# Mutating a minibinder against alpha-ribazole phosphatase

The target is alpha-ribazole phosphatase from Porphyromonas.

Target sequence: MNILAIRHTSVNVPSGVCYGHLDVGISDKFDEEAEAVRRLLPDDVGIYKAISSPSSRCTALASRLGLLFSTDSRLMELNFGAWEGKTWNSIYETKEGKEWFRDYENTICPSGESFSQLRDRVEEVINHYLKEGVKQLLIVAHGGTLRSLFLICSICETAQEAFAKDVPYGGVFYLTYPA

Starting binder: QKKEEEKKNKEKRKELIKEAIELAKKNGEKSPLAFGLLIAVSYYDEVDEELLKFYKKILKEIKEEIKKKK

Folding the sequences together gives this model.
Amino acid sequence: MNILAIRHTSVNVPSGVCYGHLDVGISDKFDEEAEAVRRLLPDDVGIYKAISSPSSRCTALASRLGLLFSTDSRLMELNFGAWEGKTWNSIYETKEGKEWFRDYENTICPSGESFSQLRDRVEEVINHYLKEGVKQLLIVAHGGTLRSLFLICSICETAQEAFAKDVPYGGVFYLTYPA
Amino acid sequence: QKKEEEKKNKEKRKELIKEAIELAKKNGEKSPLAFGLLIAVSYYDEVDEELLKFYKKILKEIKEEIKKKK
Repeated sequence: MNILAIRHTSVNVPSGVCYGHLDVGISDKFDEEAEAVRRLLPDDVGIYKAISSPSSRCTALASRLGLLFSTDSRLMELNFGAWEGKTWNSIYETKEGKEWFRDYENTICPSGESFSQLRDRVEEVINHYLKEGVKQLLIVAHGGTLRSLFLICSICETAQEAFAKDVPYGGVFYLTYPA
Repeated sequence: QKKEEEKKNKEKRKELIKEAIELAKKNGEKSPLAFGLLIAVSYYDEVDEELLKFYKKILKEIKEEIKKKK
């Protein structure tokens, strides 16, 4: 199965504010950034089965691209739980924040999830469409979601390697699953 | 002015990412915090002076942990 993975455009959130499930808005660069994404898409993008995170920053992009898409909540960014809307500086000053910084992959954010749990739910989505015989899947999602896809598709062997990869706003990635 | 400061901060962020990657590759077992810094810096593209101070504080803690475990 070929996967065309897209990270949403830039957001209207102050620097250093934690957000994942928090439904933050798009920035005033949206039209410019969405047009840049369109130019990176193949001419035959219509052959793709399109799915999106339900977050408004993702559905706004999918709609602007003219996609016929459905949403799947398993594509949402990491649920940071009680940390949503707080600054990373204030999070790090807590015991739980220090633990997360030392083992983000397995540490469950308070009232939230771990990166390993995010990876598992994204893998469920990918396996569902593979089993349905989908040949071309297009995904509009988030930085953490796309990095989990790099692990699932064997582009990266470790989470550290996946987070070291540049995943800009409006980034477009061509993946194959299984690898 | 503001655009020039933002450009400087983006360059400083890039240098922090490079340093975090090198520390994580070389010393990750001595300081797991190096991976946490890499992830925190990589997650958000926008950065201001206050966030850069936070990242530099974490980097100092990583270097202290590495020194302690030598």

All structures and binding effects here are computed estimates, and it would take experiments to confirm them.

## 1. G36R

The binder's Gly36, in helix 2, forms a backbone-to-backbone hydrogen bond with the target's Phe101. What happens when it becomes arginine?

Result: Predicted affinity decreases. Arg36 lies against target Phe101 and Arg102, bringing like charges together, and binder Leu33 loses contact with target Tyr92 and Phe101. Crowding and repulsion may both contribute. The starting design remains the baseline.

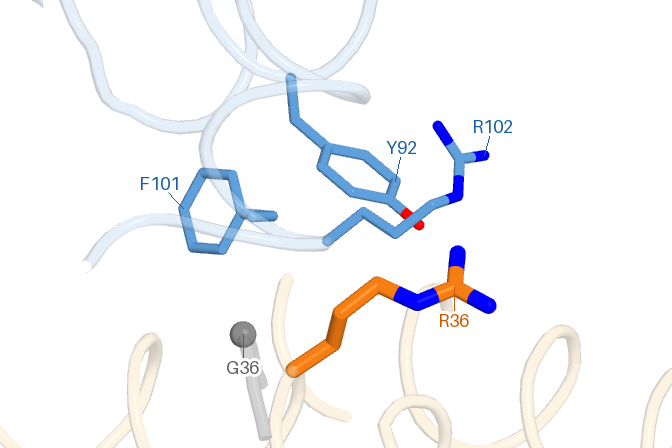
G36R, with the old residue in gray, the new side chain in orange, and target Tyr92, Phe101 and Arg102 in blue. Each close-up shows one of several predicted models, with close polar atoms joined by dashes; only those that persist from model to model count as bonds in the text.

## 2. D48T

Asp48, in the binder loop between helices 2 and 3, rests against target Ser15 and shares a backbone hydrogen bond with it. How does threonine compare?

Result: Predicted binding is essentially unchanged. Thr48 only grazes Ser15, while binder Tyr44 picks up a contact with target Gly16. The Ser15 interaction seems either minor or easily offset. Asp48 is kept.

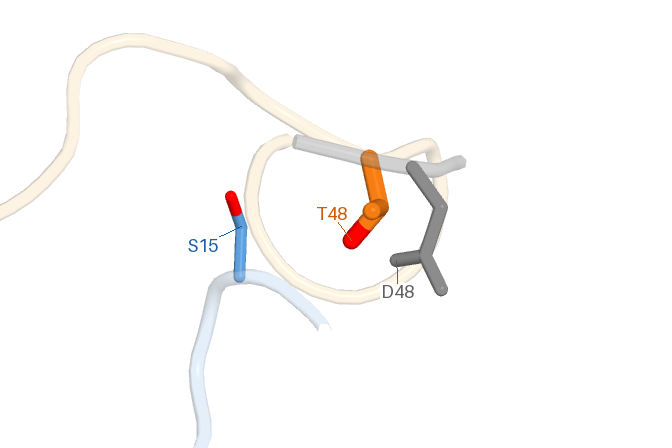
D48T beside target Ser15.

## 3. Y44L+F54N

In the binder loop, Tyr44 contacts target Tyr19 and Trp88, hydrogen bonding to Trp88 and to the Tyr19 backbone. Binder Phe54, in helix 3, meets target Trp88, Asn89, Tyr92 and Phe101. What follows when they become leucine and asparagine, respectively?

Result: The calculation strongly disfavors the pair, and the baseline stands. The binder can no longer be placed reliably on the target. A polar asparagine may suit the aromatic surface poorly, and leucine cannot make tyrosine's side-chain hydrogen bonds, but the two effects cannot be separated.

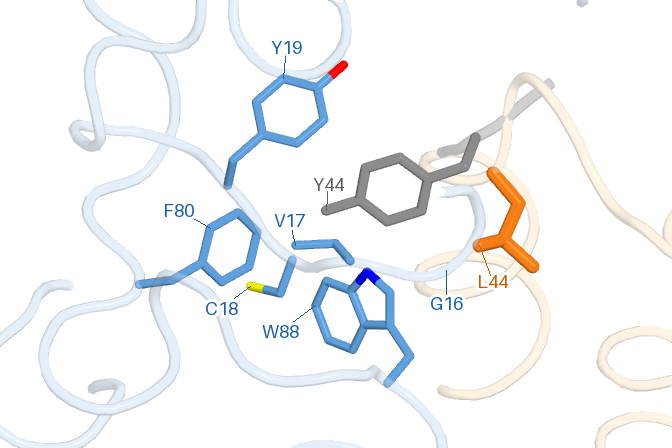
Y44L with nearby target residues, including Gly16, Tyr19 and Trp88.

## 4. Y43I

At the end of binder helix 2, Tyr43 touches target Glu77, Phe80 and Phe163 and has a backbone hydrogen bond with target Arg7. What does isoleucine do here?

Result: Predicted affinity increases greatly, and Y43I enters the baseline. Ile43 trades those partners for target Trp88 and Phe101. Binder Asp45 gains a hydrogen bond to target Tyr169, although binder Tyr44 loses its own to Trp88. A compact, branched hydrophobic side chain probably fits well against the Trp88 and Phe101 rings, with no hydroxyl to accommodate.

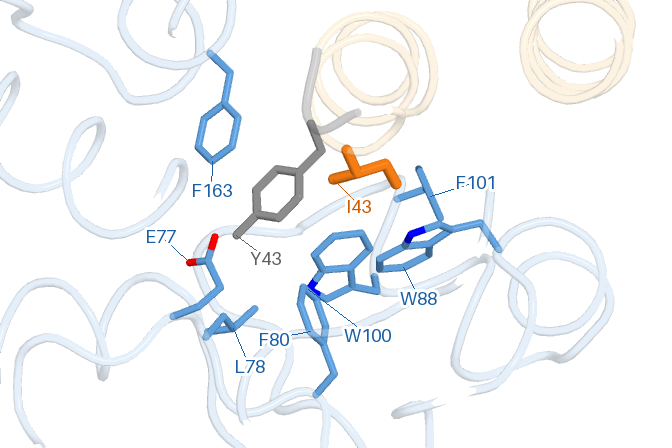
Y43I among target residues including Glu77, Phe80, Trp88, Phe101 and Phe163.

## 5. L38K

Leu38, in binder helix 2, sits against target Gln160 and Ala164. How does the design respond to lysine?

Result: Predicted binding is sharply reduced, and no dependable bound arrangement emerges. A likely explanation is that lysine brings a charge, costly to remove from water, to a spot that calls for nonpolar packing. The mutation is dropped.

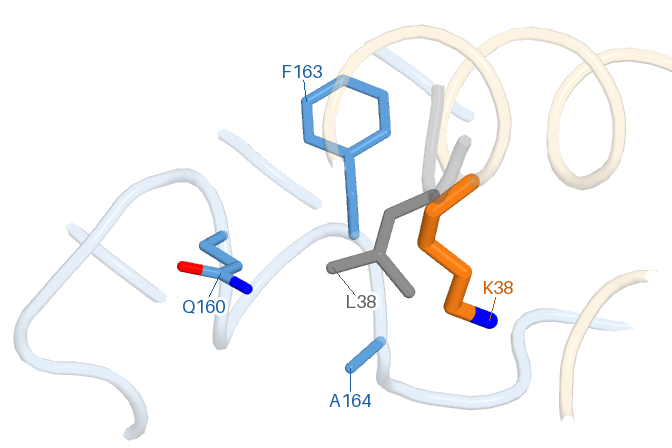
L38K near target Gln160, Phe163 and Ala164.

## 6. L33F

Early in helix 2, binder Leu33 contacts target Tyr92, Phe101 and Arg102. What is the effect of phenylalanine, which is larger but still hydrophobic?

Result: The predicted effect is strongly negative, so Leu33 stays. Phe33 retains only the Arg102 contact, and binder Ile43 also comes away from target Phe101. The ring may be too bulky for the space leucine occupies, shifting the helix along its length.

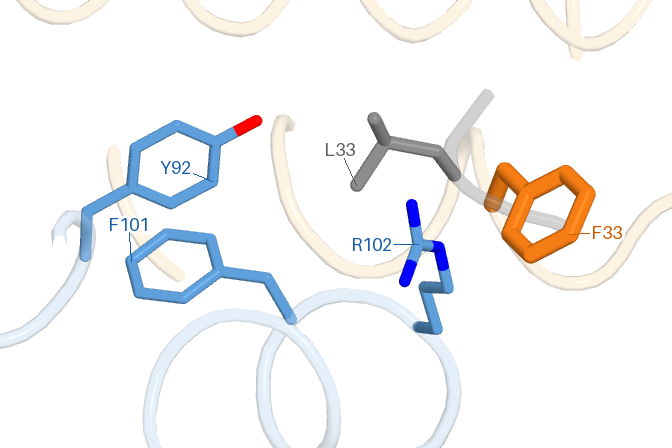
L33F with target Tyr92, Phe101 and Arg102.

## 7. G36K

In the current baseline, binder Gly36 makes only light contact with target Phe101. What if it becomes lysine?

Result: Predicted affinity decreases steeply, and glycine is retained. Lys36 meets target Phe101 and Arg102, but binder Leu33 loses target Tyr92 and Phe101, and binder Ile21 loses target Ala164. Arginine displaces the same Leu33 contacts, which suggests that a long, positive side chain here keeps helix 2 from seating closely.

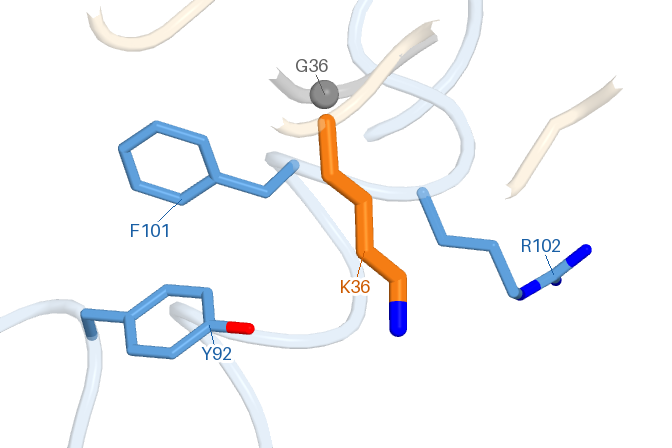
G36K alongside target Tyr92, Phe101 and Arg102.

## 8. L33Y+E46P

Binder Leu33 lies against target Tyr92, Phe101 and Arg102, while Glu46 in the binder loop just brushes target Ser15. How do tyrosine at 33 and proline at 46 fare together?

Result: This variant is heavily disfavored by the calculation and is set aside. Tyr33 touches and hydrogen bonds to Arg102 but leaves both target rings. Binder Ile43 loses target Phe101, and binder Asp45 loses its links to target Arg7 and Tyr169. The resemblance to L33F points to ring size, though proline may also distort the loop.

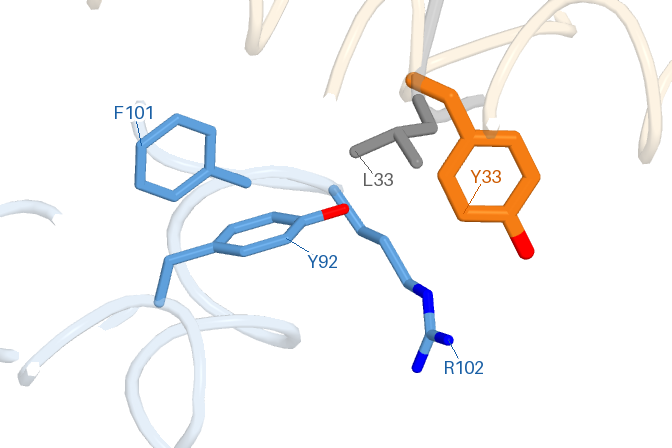
L33Y next to target Tyr92, Phe101 and Arg102.

## 9. F54L

Phe54, in binder helix 3, now contacts target Asn89, Tyr92 and Phe101. What comes of exchanging it for leucine?

Result: Predicted binding is improved, and F54L joins Y43I in the baseline. Leu54 keeps the Tyr92 and Phe101 contacts and forms a backbone hydrogen bond with Asn89. Binder Glu50 also gains hydrogen bonds to Asn89, and binder Ile58 reaches Phe101. The smaller hydrophobic residue may let helix 3 settle closer, outweighing losses such as binder Leu33's contact with Tyr92.

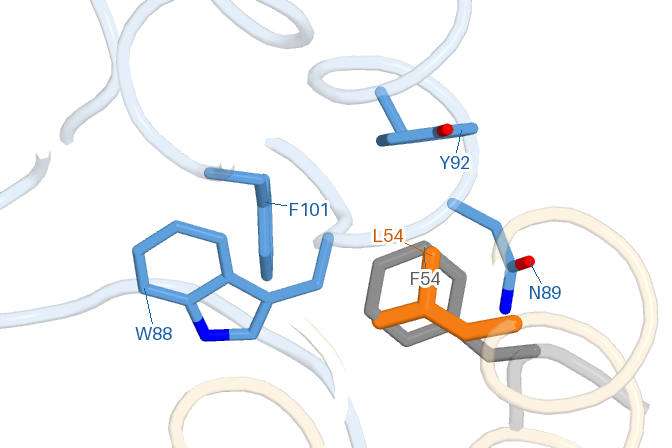
F54L with target Trp88, Asn89, Tyr92 and Phe101.

## 10. F35S

Binder Phe35, in helix 2, leans on target Gln160. How does a small, polar serine perform in its place?

Result: The predicted effect is negative, and Phe35 stays. Ser35 hydrogen bonds to Gln160, while binder Lys57 loses its hydrogen bond to target Asn89. The new bond probably fails to repay the lost ring packing, since water competes for both polar groups.

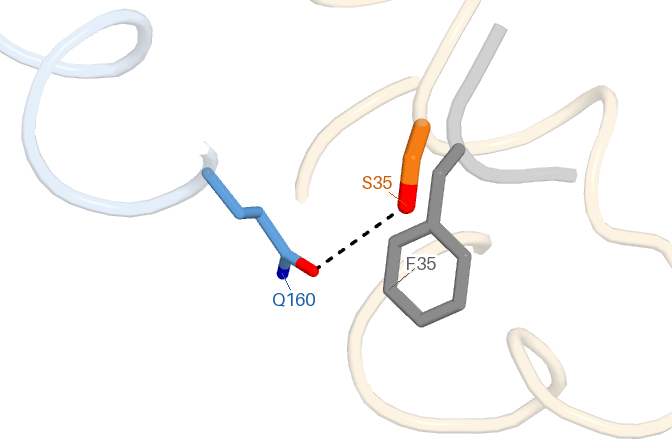
F35S beside target Gln160.

## 11. I39L

Ile39, in binder helix 2, nestles among target Trp100, Phe101, Tyr104 and Phe163. What happens with its isomer, leucine?

Result: Predicted affinity decreases substantially, so the baseline keeps isoleucine. Leu39 holds the other rings but loses Phe101, as does binder Ile43. Hydrogen bonds from the binder loop to target Tyr169 and Ser15 also disappear. New Phe101 contacts from binder Gly36 and Ala40 apparently do not compensate. With size unchanged, the position of the side chain's branch is the likely cause.

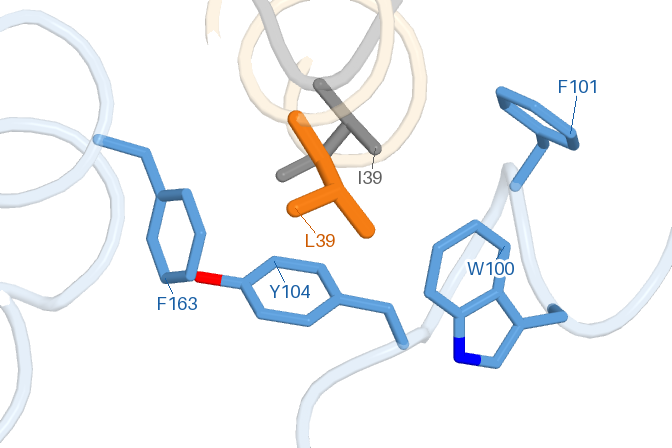
I39L amid target Trp100, Phe101, Tyr104 and Phe163.

## 12. L38I+E61D

Binder Leu38 touches target Ala164. In helix 3, binder Glu61 contacts and hydrogen bonds to target Tyr92 and forms a salt bridge with target Lys98. What do isoleucine at 38 and aspartate at 61 bring?

Result: The calculation favors the pair, and both mutations pass into the baseline. Ile38 reaches target Phe163 as well as Ala164, while the shorter Asp61 preserves glutamate's interactions. Binder Ile21 regains Ala164, and binder Gly36 recovers its backbone hydrogen bond with target Phe101. The fit appears snugger, but neither mutation can be credited alone.

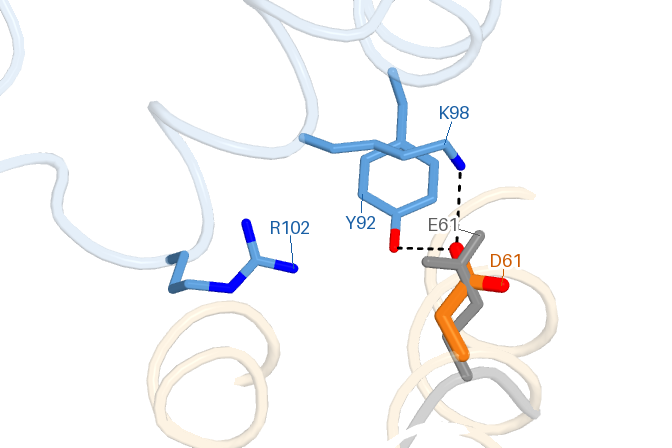
E61D with target Tyr92, Lys98 and Arg102.

## 13. E50D

Near the start of helix 3, binder Glu50 makes backbone and side-chain hydrogen bonds with target Asn89. Does shortening it to aspartate matter?

Result: The predicted effect is roughly neutral. Asp50 makes the same kinds of bond, so either acid seems able to reach Asn89. The baseline retains Glu50.

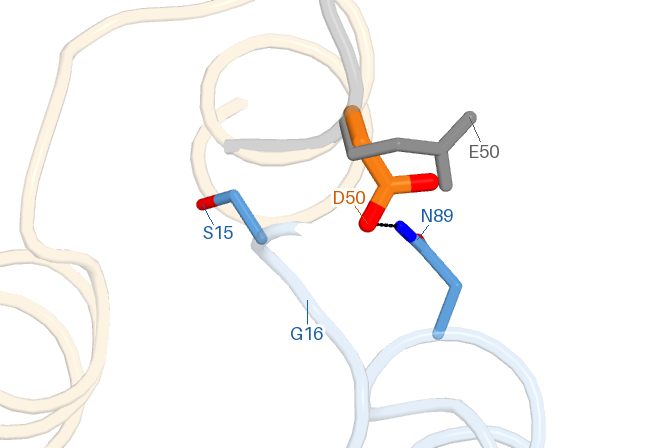
E50D near target Ser15, Gly16 and Asn89.

## 14. S42A+E50D

Binder Ser42, in helix 2, rests on target Phe163, and binder Glu50 bonds to target Asn89. What if alanine at 42 accompanies aspartate at 50?

Result: Predicted affinity stays about level, and neither mutation is adopted. Both positions keep their partners. Binder Lys2 comes near the like-charged target Lys29, with no evident net cost.

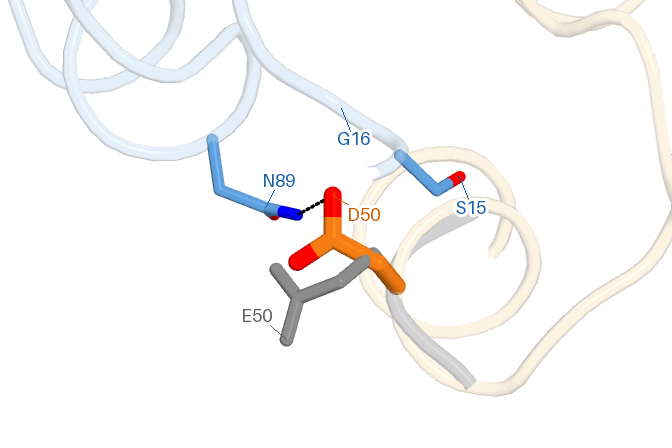
E50D in the double variant, with target Ser15, Gly16 and Asn89.

## 15. S42A

What happens when binder Ser42, lying against target Phe163, becomes alanine on its own?

Result: The calculation has no clear preference, and Ser42 remains. Ala42 touches Phe163 too, suggesting that the serine hydroxyl adds little in this baseline.

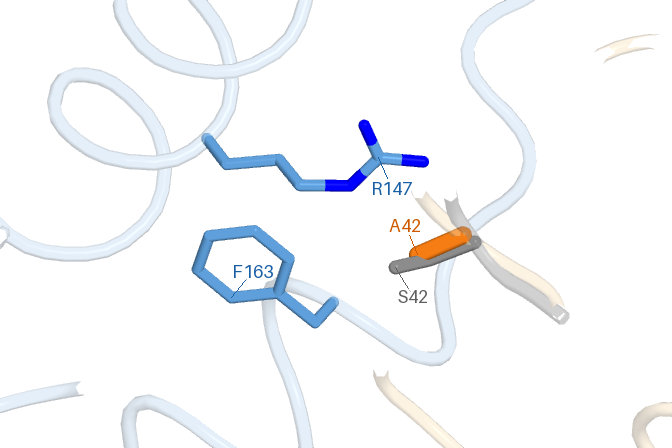
S42A beside target Arg147 and Phe163.

## 16. L54E+E65Q

Binder Leu54 contacts target Tyr92 and Phe101 and has a backbone hydrogen bond with target Asn89. Farther along helix 3, binder Glu65 forms a salt bridge with target Arg102. How do glutamate at 54 and glutamine at 65 affect the design?

Result: Predicted binding is greatly reduced, leaving the binder's placement uncertain and the baseline as it was. Burying a carboxylate against aromatic rings is a plausible cause, although this variant also removes the charge that pairs with Arg102.

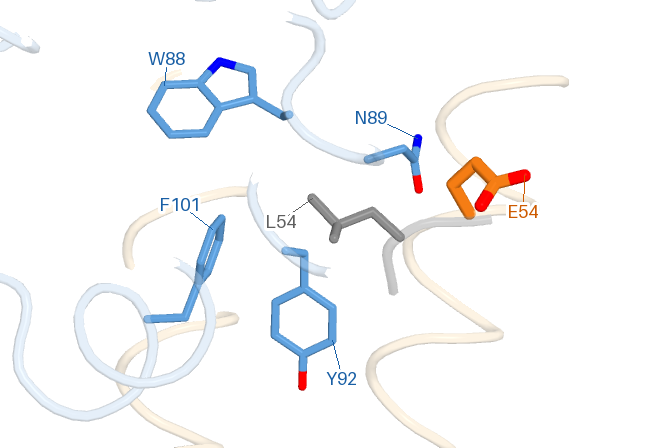
L54E, overlaid on the baseline's pose, with target Trp88, Asn89, Tyr92 and Phe101.

## 17. K2E

Lys2, in binder helix 1, has no consistent contact with the target. What does reversing its charge do?

Result: Predicted binding is about the same, and Lys2 is kept. Glu2 finds no lasting partner either, as expected for a position away from the interface.

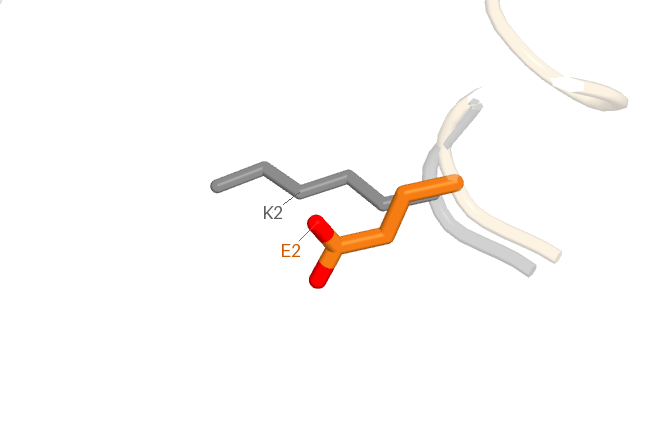
K2E, with no target residue close enough to be drawn.

## 18. E65N

Binder Glu65 pairs with the positive charge of target Arg102. What follows from substituting an uncharged asparagine?

Result: Predicted affinity hardly moves, and Glu65 stays. Asn65 makes no persistent target contact, so the salt bridge appears dispensable. This suggests that L54E drives the loss in variant 16, although glutamine at 65 is not tested alone.

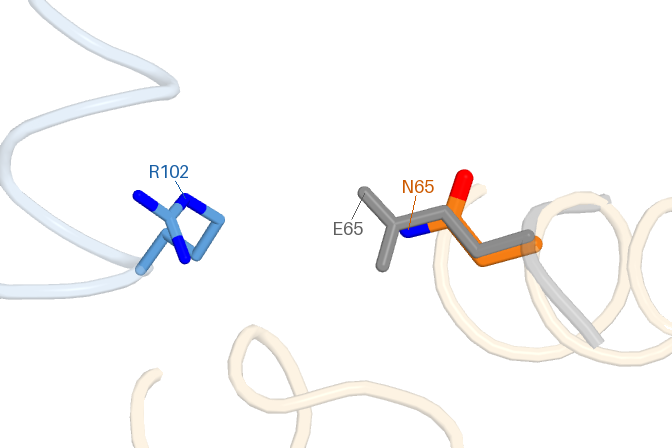
E65N with target Arg102.

## The final design and what the predictions favor

The best design carries L38I+Y43I+F54L+E61D. Its predicted binding is greatly improved over the start, and its interface is modelled with confidence.

Final binder: QKKEEEKKNKEKRKELIKEAIELAKKNGEKSPLAFGLIIAVSIYDEVDEELLKLYKKILKDIKEEIKKKK

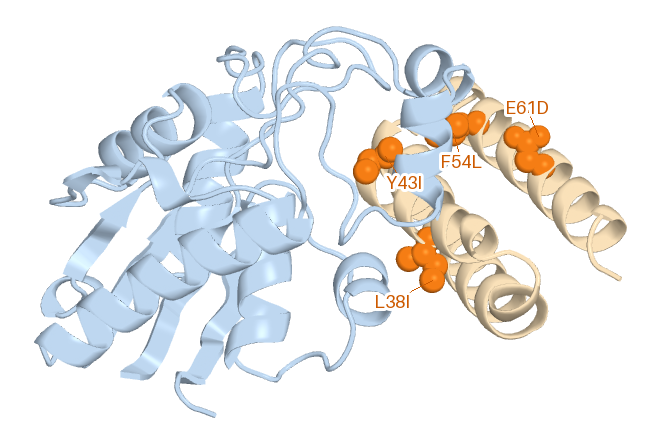
The final complex, with the target in pale blue, the binder in pale orange, and side chains that differ from the start as orange spheres.

The predictions favor aliphatic side chains of the right shape around the target's Phe101 and its aromatic neighbors. Binder Leu33, Ile39, Ile43 and Leu54 carry this core, and all touch Phe101. At 33, 43 and 54 they outperform the aromatic residues tried, while at 39 even leucine is a poor substitute for isoleucine. Glycine is favored over long, positive residues at binder position 36, probably because it allows a close approach.

Against target Gln160, Phe163 and Ala164, the predictions favor nonpolar packing from binder Phe35 and Ile38, the latter adopted together with Asp61. Several polar binder positions are more forgiving: 42 accepts alanine, 48 threonine, 50 aspartate and 65 asparagine, and either acid at 61 reaches target Tyr92 and Lys98.

The calculations argue against rings at binder position 33, lysine or arginine at 36, lysine at 38 and serine at 35. Polar or charged residues at 54 also look unfavorable, though that evidence comes only from paired mutations.